# Designing a nanobody against a bacterial DUF1905 domain-containing protein

Target sequence: MMKTHEFTAELEIVGVNPFVTVPSAILQEIFKAAGKEKSPIPICGAVNDKPYQQNLMFFKGQWRLYVNMKMLKNSPQRIGETLKMTIAYDAEPRLIEQPQPLKEP

Starting nanobody, numbered sequentially rather than by an antibody scheme: QVQLQESGGGLVQAGGSLRLSCAASGSTSRIFAMGWYRQAPGKEREFVAGILSTGSTDYADSVKGRFTISRDNDTVYLQMNSLKPEDTAVYYCAAARFRSYLSGGKYDYWGQGTQVTVSS

Folding the sequences together gives this model.
Amino acid sequence: MMKTHEFTAELEIVGVNPFVTVPSAILQEIFKAAGKEKSPIPICGAVNDKPYQQNLMFFKGQWRLYVNMKMLKNSPQRIGETLKMTIAYDAEPRLIEQPQPLKEP
Amino acid sequence: QVQLQESGGGLVQAGGSLRLSCAASGSTSRIFAMGWYRQAPGKEREFVAGILSTGSTDYADSVKGRFTISRDNDTVYLQMNSLKPEDTAVYYCAAARFRSYLSGGKYDYWGQGTQVTVSS
Repeated sequence: MMKTHEFTAELEIVGVNPFVTVPSAILQEIFKAAGKEKSPIPICGAVNDKPYQQNLMFFKGQWRLYVNMKMLKNSPQRIGETLKMTIAYDAEPRLIEQPQPLKEP
Repeated sequence: QVQLQESGGGLVQAGGSLRLSCAASGSTSRIFAMGWYRQAPGKEREFVAGILSTGSTDYADSVKGRFTISRDNDTVYLQMNSLKPEDTAVYYCAAARFRSYLSGGKYDYWGQGTQVTVSS
């Protein structure tokens, strides 16, 4: 089966897009599976047992797993909440448009 | 390129127990979900139990508390306790890639099935 990693993380925000930080040990496993450390890295998993597809993004010196409202209902209003997270490298071709962070005006 | 091999089916008396196994082989690194379906003669195939690569499990209401699904690497087990004659069916192992599962719980790969018969 897929090599899926579990972790808990607090929902953070710096700008307008909530995110979680992936533990460095898990991040290294994702880099190995992807064969690269360059953003974006396609990933999938679950947030509180709800499946998601997302890109792992490198921004301002850190890797971020953005948590949009499709992944977590009312995510911008839930900052500080501890989330049950899973993550795996998603090797499947991306033929469907992926969820993206809200564009800022 | 995924093959599923069921084992552990057979004849058992009501109230008895049976353990089914399903070994996945081939391109298994993309399998997100594995599970069990069953089909009695003249009936629709129905979901029995499933396990995700995350470890999350789910059960049909008719088997909750009696059946337990578990996983060891690419092998999935179904422990069936307190068996009833109504559990008599062909049991199929199934596996889904992430995108298939996300698209309405569709399973891509199916075993050949193993007969479970529960006598009165």

All structures and outcomes here are computed predictions, and none has been checked by experiment.

## The binder loops at the target's N-terminus and strands

Q: In the binder, Ser29 (CDR1) makes a backbone hydrogen bond with target Met2, while Arg99 (CDR3) bonds to target Pro93 and lies against target Arg94. Is Ser29Ala + Arg99His favourable for binding?

A: Unfavourable, by prediction. No reliable pose emerges, but losing arginine's contacts may outweigh any relief of charge repulsion.

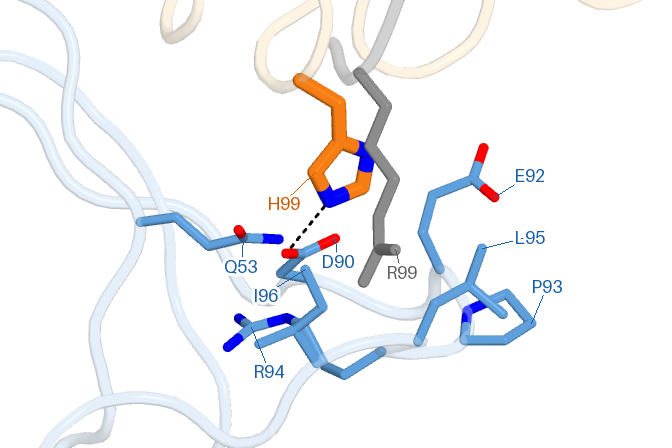
Arg99His near target Pro93 and Arg94, with the old side chain gray, the new orange and the target blue. These views use one predicted model apiece and draw its polar contacts as dashes; a bond that most other predictions lack is treated as absent in the text.

Q: Binder Thr54 (CDR2) touches target Thr86, and Phe98 (CDR3) covers target Cys44, Pro51, Tyr52 and Gln53. Would Thr54His + Phe98Asn bind better or worse than the incumbent, the best design so far?

A: Worse, as modelled. Its placement is uncertain; small, polar asparagine probably cannot cover the ring's patch.

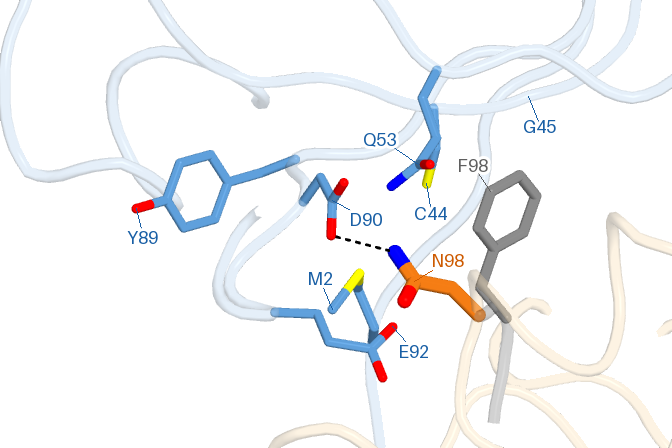
Phe98Asn beside target Cys44 and Gln53.

Q: Alongside the binder's Phe98 and Arg99 contacts, CDR3's Leu102 grazes target Pro51 and Gln53. What does Phe98Trp + Arg99Glu + Leu102Ile do to the interaction?

A: It is predicted to loosen it. Glutamate might complement target Arg94 while tryptophan proves too bulky, but no dependable structure settles this.

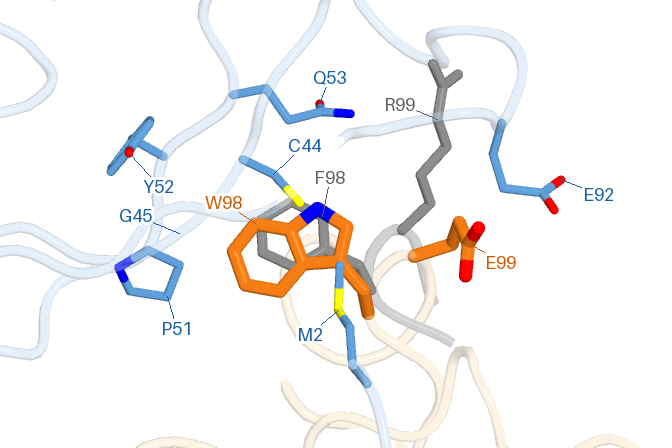
Phe98Trp + Arg99Glu near target Cys44, Gln53 and Glu92.

Q: Binder Ser53 (CDR2) touches target Met1 and hydrogen-bonds to target Thr4. In CDR3, Ala96 has no steady contact and Leu102 only faint ones. Could Ser53Gly + Ala96Gly + Leu102Ala tighten the hold?

A: No, a looser hold is expected. The pose is unresolved; glycine removes serine's hydroxyl and may slacken both loops.

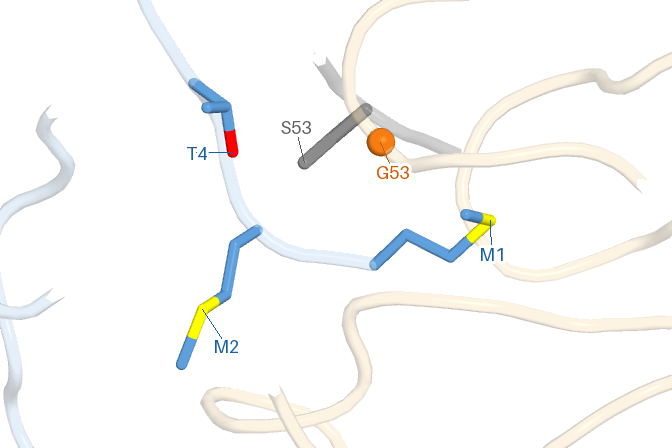
Ser53Gly beside target Met1, Met2 and Thr4.

Q: CDR1's Phe32 and Met34 rest on target Met2 and Met1, respectively. Is Phe32Leu + Met34Trp a help, a hindrance or neither?

A: A predicted hindrance, with no clear pose. Both replacements remain hydrophobic, suggesting that shape matters too.

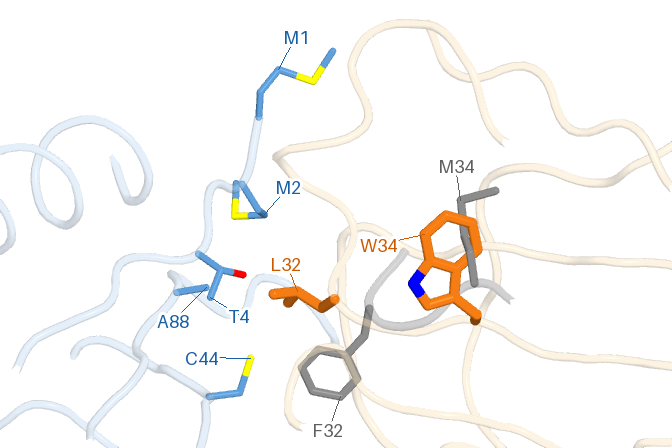
Phe32Leu + Met34Trp near target Met1 and Met2.

Q: Binder Ser29 bonds to target Met2, Ile51 (CDR2) skims target Met1, and Tyr101 (CDR3) has no steady partner. Is Ser29Ala + Ile51Leu + Tyr101Trp favourable or unfavourable?

A: Favourable in the model, so this variant becomes the incumbent. Leu51 now nestles against target Met1, Ala29 only brushes the target's first two methionines, and Trp101 makes no steady contact. Binder Phe98 gains target Gly45, while Thr54 leaves target Thr86. Leucine's different branching may suit the methionine, though no replacement is isolated.

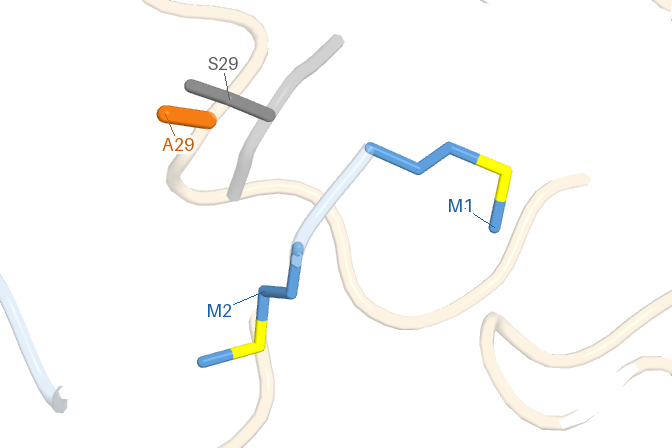
Ser29Ala beside target Met1 and Met2.

Q: Binder Ser53 now contacts target Met2 and Thr4. Arg99 meets target Glu92 and Pro93, close to Arg94, and CDR3's Ser103 has no steady contact. Would Ser53Tyr + Arg99His + Ser103Gly bind better or worse?

A: Far better, by prediction, and all three are carried forward. Tyr53 spreads over target Met1, Met2 and Thr4 and hydrogen-bonds to target Thr86. His99 only grazes target Gln53 and Glu92, and Gly103 stays unengaged. Binder Arg30 gains a salt bridge to target Asp90, and Phe32 reaches target Ala46 and Pro51. In exchange, binder Thr54, Arg97 and Phe98 release target Thr4, Glu92 and Gly45, respectively.

Tyrosine plausibly helps by offering a ring to the methionines and a hydroxyl to the threonine, but its companion replacements may share the credit.

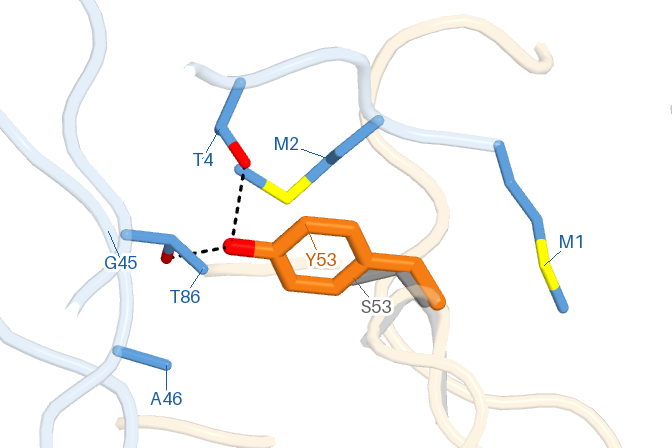
Ser53Tyr near target Met1, Met2, Thr4 and Thr86, with the old binder laid onto the new pose.

## Around target Met1, Asp49 and Glu92

Q: Binder Ala33 (CDR1) lightly touches target Met1, and Leu52 (CDR2) leans on target Asp49. What does Ala33Tyr + Leu52His do to the interaction?

A: It greatly loosens the modelled interaction. The new contacts are unknown, though tyrosine may overfill alanine's space.

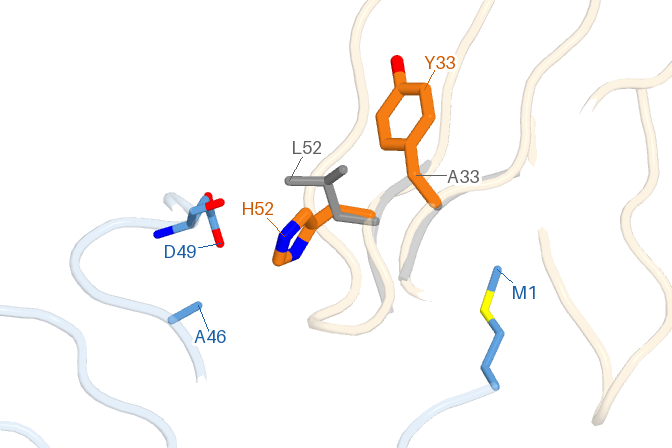
Ala33Tyr + Leu52His near target Met1 and Asp49, laid onto the incumbent's pose.

Q: Binder Phe32 sits against target Met2, Ala46 and Pro51, and Leu51 against target Met1. Could Phe32Trp + Leu51Thr give a tighter hold?

A: No, the computed hold is much looser, without a settled pose. The larger ring may crowd its site, while threonine offers less nonpolar surface.

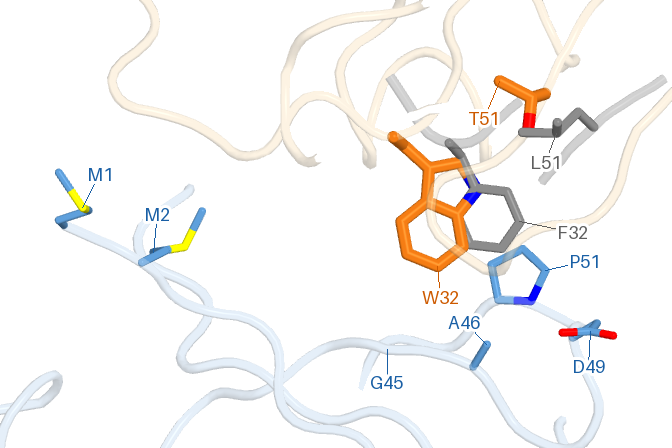
Phe32Trp + Leu51Thr near target Met1, Met2, Ala46 and Pro51.

Q: CDR1's Thr28 pairs its backbone with target Met1, Leu52 touches target Asp49, and Tyr53 links the target's N-terminus to Thr86. What is the verdict on Thr28Asn + Leu52Asp + Tyr53Asp?

A: A major predicted hindrance. The geometry is uncertain, but the aspartates probably sacrifice packing and repel target Asp49.

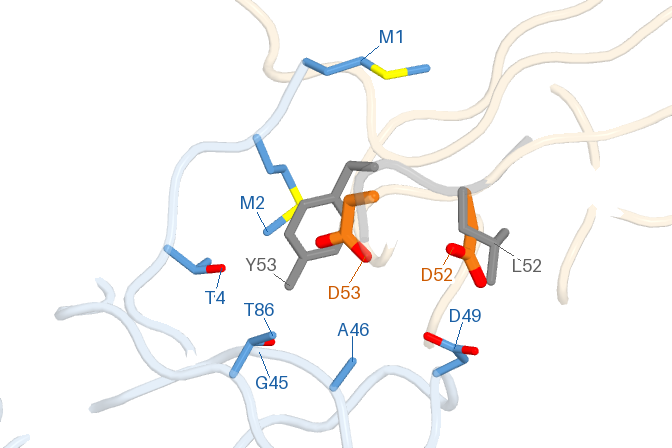
Leu52Asp + Tyr53Asp near target Met1, Asp49 and Thr86, laid onto the incumbent's pose.

Q: Binder Thr28 bonds to target Met1, CDR1's Arg30 forms salt bridges with target Asp90 and Glu92, and Phe98 covers target Met2, Cys44, Pro51 and Gln53. Is Thr28Arg + Arg30Ser + Phe98Leu favourable?

A: Strongly unfavourable, as computed, with no trustworthy pose. Serine cannot form salt bridges and leucine lacks a flat face; either loss could matter.

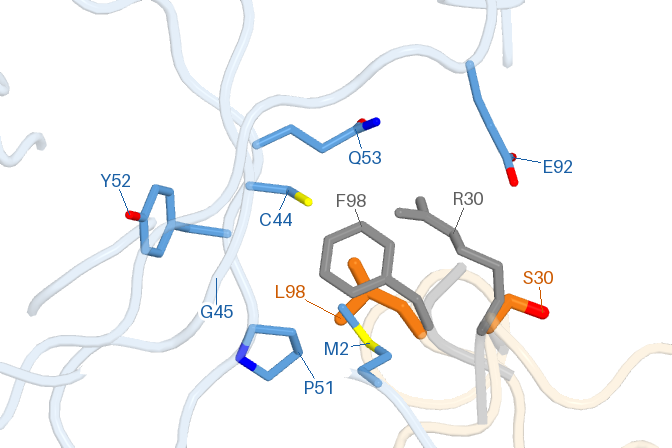
Arg30Ser + Phe98Leu near target Cys44, Pro51 and Glu92, laid onto the incumbent's pose.

Q: Binder Arg30 pairs with those target acids, while Phe32 and Met34 contact the target's N-terminal methionines. Would Arg30Tyr + Phe32Glu + Met34Asp bind better or worse?

A: Far worse, the model predicts, and it cannot place the binder reliably. Likely costs are lost charge pairing and carboxylates facing nonpolar surface.

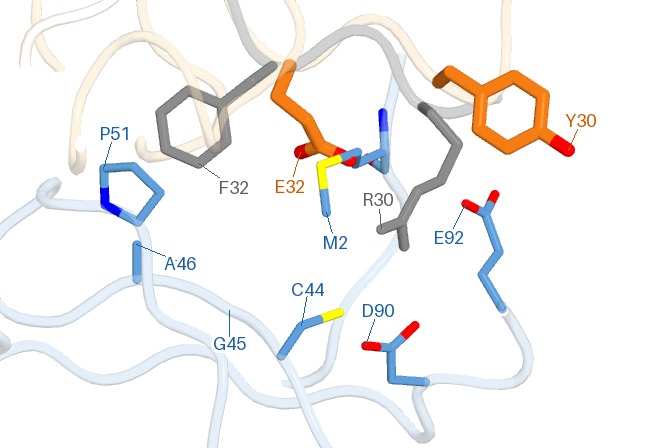
Arg30Tyr + Phe32Glu near target Met2, Asp90 and Glu92, laid onto the incumbent's pose.

Q: Binder Leu51 touches target Met1, while Tyr53 and Thr54 hydrogen-bond to target Thr86 and Asp49, respectively. What does Leu51Ile + Tyr53Phe + Thr54Leu do?

A: It sharply loosens the predicted interaction, leaving the pose undefined. The ring survives but two hydroxyls go, which suggests that their bonds matter. Reverting position 51 may also contribute.

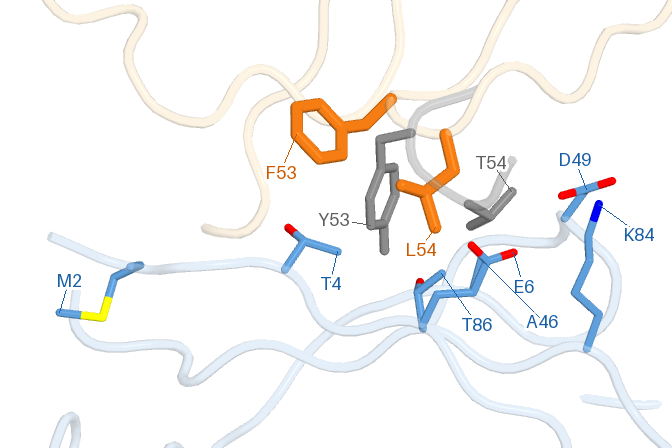
Tyr53Phe + Thr54Leu near target Asp49 and Thr86.

## The interface rim and its aromatic centre

Q: Binder Ala29 brushes target Met1 and Met2, and CDR3's Arg97 now lacks a steady partner. Could Ala29Ser + Arg97Leu tighten the hold?

A: Yes, a tighter hold is predicted, making this the incumbent. Ser29 still only brushes the methionines, Leu97 has no steady target contact, and binder Arg30 loses its bridge to target Asp90. The contacts do not explain the gain.

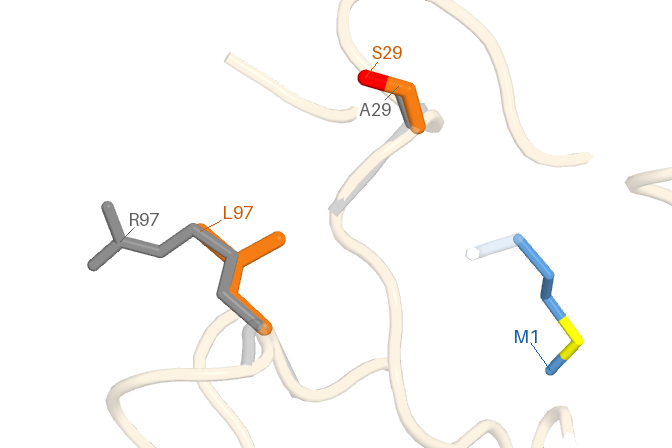
Ala29Ser + Arg97Leu with target Met1.

Q: Binder Phe32 and Tyr53 both lie against target Met2, among other partners. Is Phe32Leu + Tyr53Glu a help or a hindrance?

A: A large hindrance, by prediction. No firm pose results, but removing both rings probably strips away hydrophobic packing.

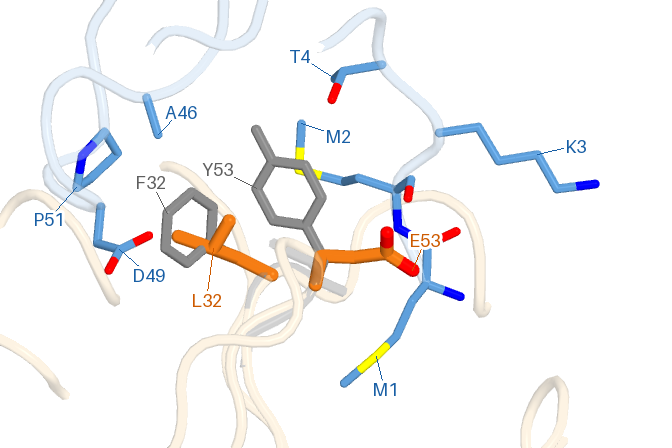
Phe32Leu + Tyr53Glu near target Met2, Thr4 and Ala46, laid onto the incumbent's pose.

Q: Binder Tyr53 covers the target's N-terminus, and Leu102 now rests on target Pro51, Tyr52 and Gln53. Is Tyr53Gly + Leu102Pro favourable or unfavourable?

A: Highly unfavourable in the model, with the docking unclear. Glycine leaves no side chain to pack, and proline may distort CDR3.

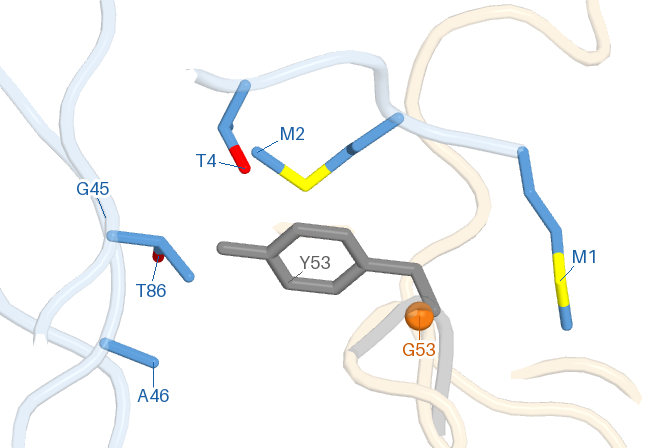
Tyr53Gly near target Met1, Met2 and Thr86, laid onto the incumbent's pose.

Q: Binder Ser29 grazes target Met1 and Met2, Arg30 pairs with target Glu92, and CDR2's Ser56 hydrogen-bonds to target Asp49 and Lys84. Would Ser29Thr + Arg30Asn + Ser56Asp bind better or worse?

A: Much worse is the prediction. Contacts cannot be assigned, but asparagine forfeits the salt bridge, and aspartate may repel target Asp49 despite the nearby lysine.

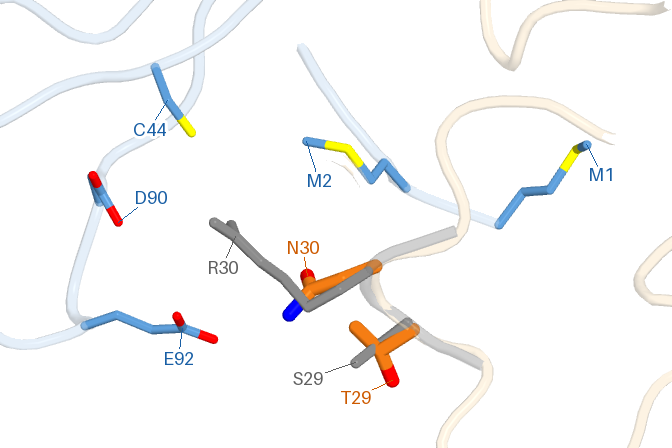
Ser29Thr + Arg30Asn near target Met2 and Glu92, laid onto the incumbent's pose.

Q: Binder Phe32 and Phe98 share target Met2 and Pro51. What does Phe32Leu + Phe98Arg do to the interaction?

A: It is expected to loosen it greatly. The arrangement is uncertain; this nonpolar patch presumably suits two rings better than a leucine and a charge.

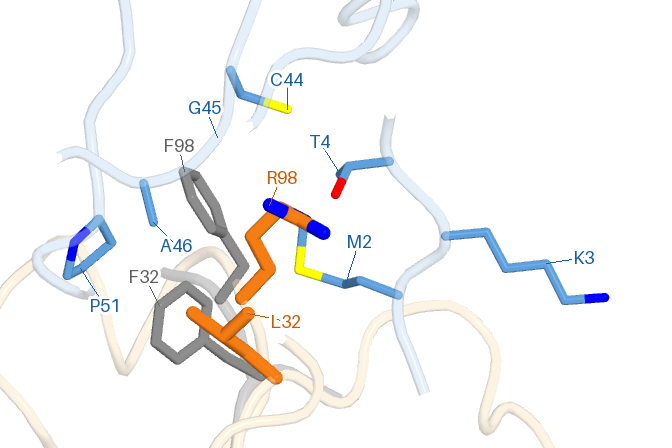
Phe32Leu + Phe98Arg near target Met2, Cys44 and Pro51, laid onto the incumbent's pose.

Q: Binder Thr28 bonds to target Met1, Leu52 touches target Asp49, and Trp101 now lies on target Pro51. Could Thr28Tyr + Leu52Asn + Trp101Ile tighten the hold?

A: No, the predicted hold is far looser. Reduced packing at binder positions 52 and 101 is plausible, though there is no convincing pose to confirm it.

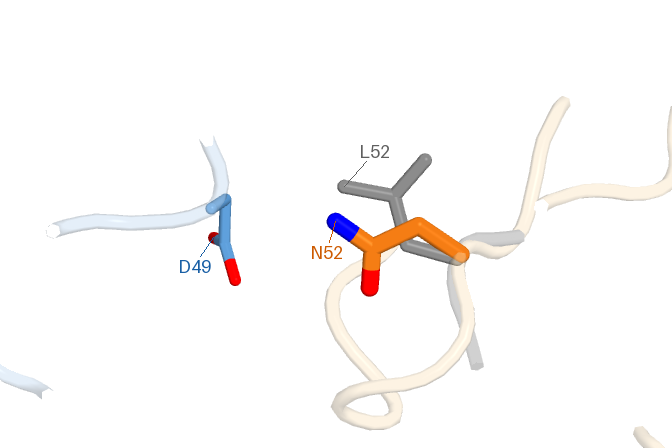
Leu52Asn beside target Asp49, laid onto the incumbent's pose.

## The whole interface

The best design carries Ile51Leu + Ser53Tyr + Arg97Leu + Arg99His + Tyr101Trp + Ser103Gly, with position 29 back at serine. Its interface is confidently modelled, and it is predicted to bind far better than the start.

Its sequence: QVQLQESGGGLVQAGGSLRLSCAASGSTSRIFAMGWYRQAPGKEREFVAGLLYTGSTDYADSVKGRFTISRDNDTVYLQMNSLKPEDTAVYYCAAALFHSWLGGGKYDYWGQGTQVTVSS

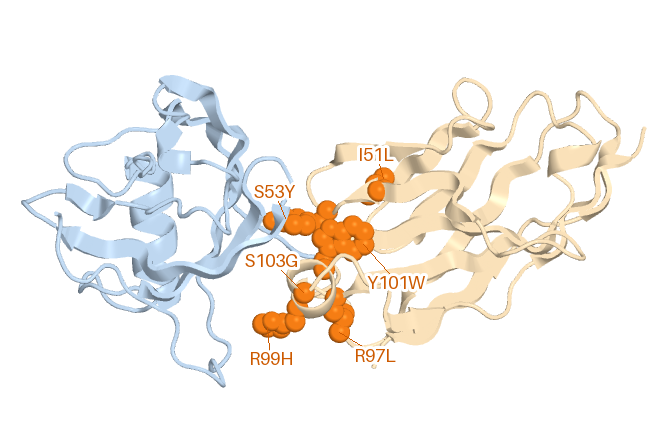
The final complex, with the target pale blue, the binder pale orange and side chains that differ from the start as orange spheres.

The predictions favour a binder that surrounds target Met1 and Met2 with well-fitted hydrophobic groups, here from Ile31, Phe32, Met34, Leu51 and Tyr53. The backbones of binder Thr28 and Ile31 hydrogen-bond to this N-terminus, and framework Arg71 and Asp74 also hold it. Around target Pro51, the favoured binder side chains are aromatic at 98 and 101 and leucine at 102.

At the polar edges, the predictions favour binder hydroxyls: Tyr53 for target Thr86, and Thr54 and Ser56 for target Asp49, against which binder Leu52 also rests. A positive binder Arg30 suits target Glu92.

They disfavour acids in CDR2 or against the target's methionines, glycine at binder position 53, added bulk at 33 or 34, and exchanging Phe32 or Phe98, even for tryptophan. Because every variant combines replacements, each of these single-position preferences is an inference.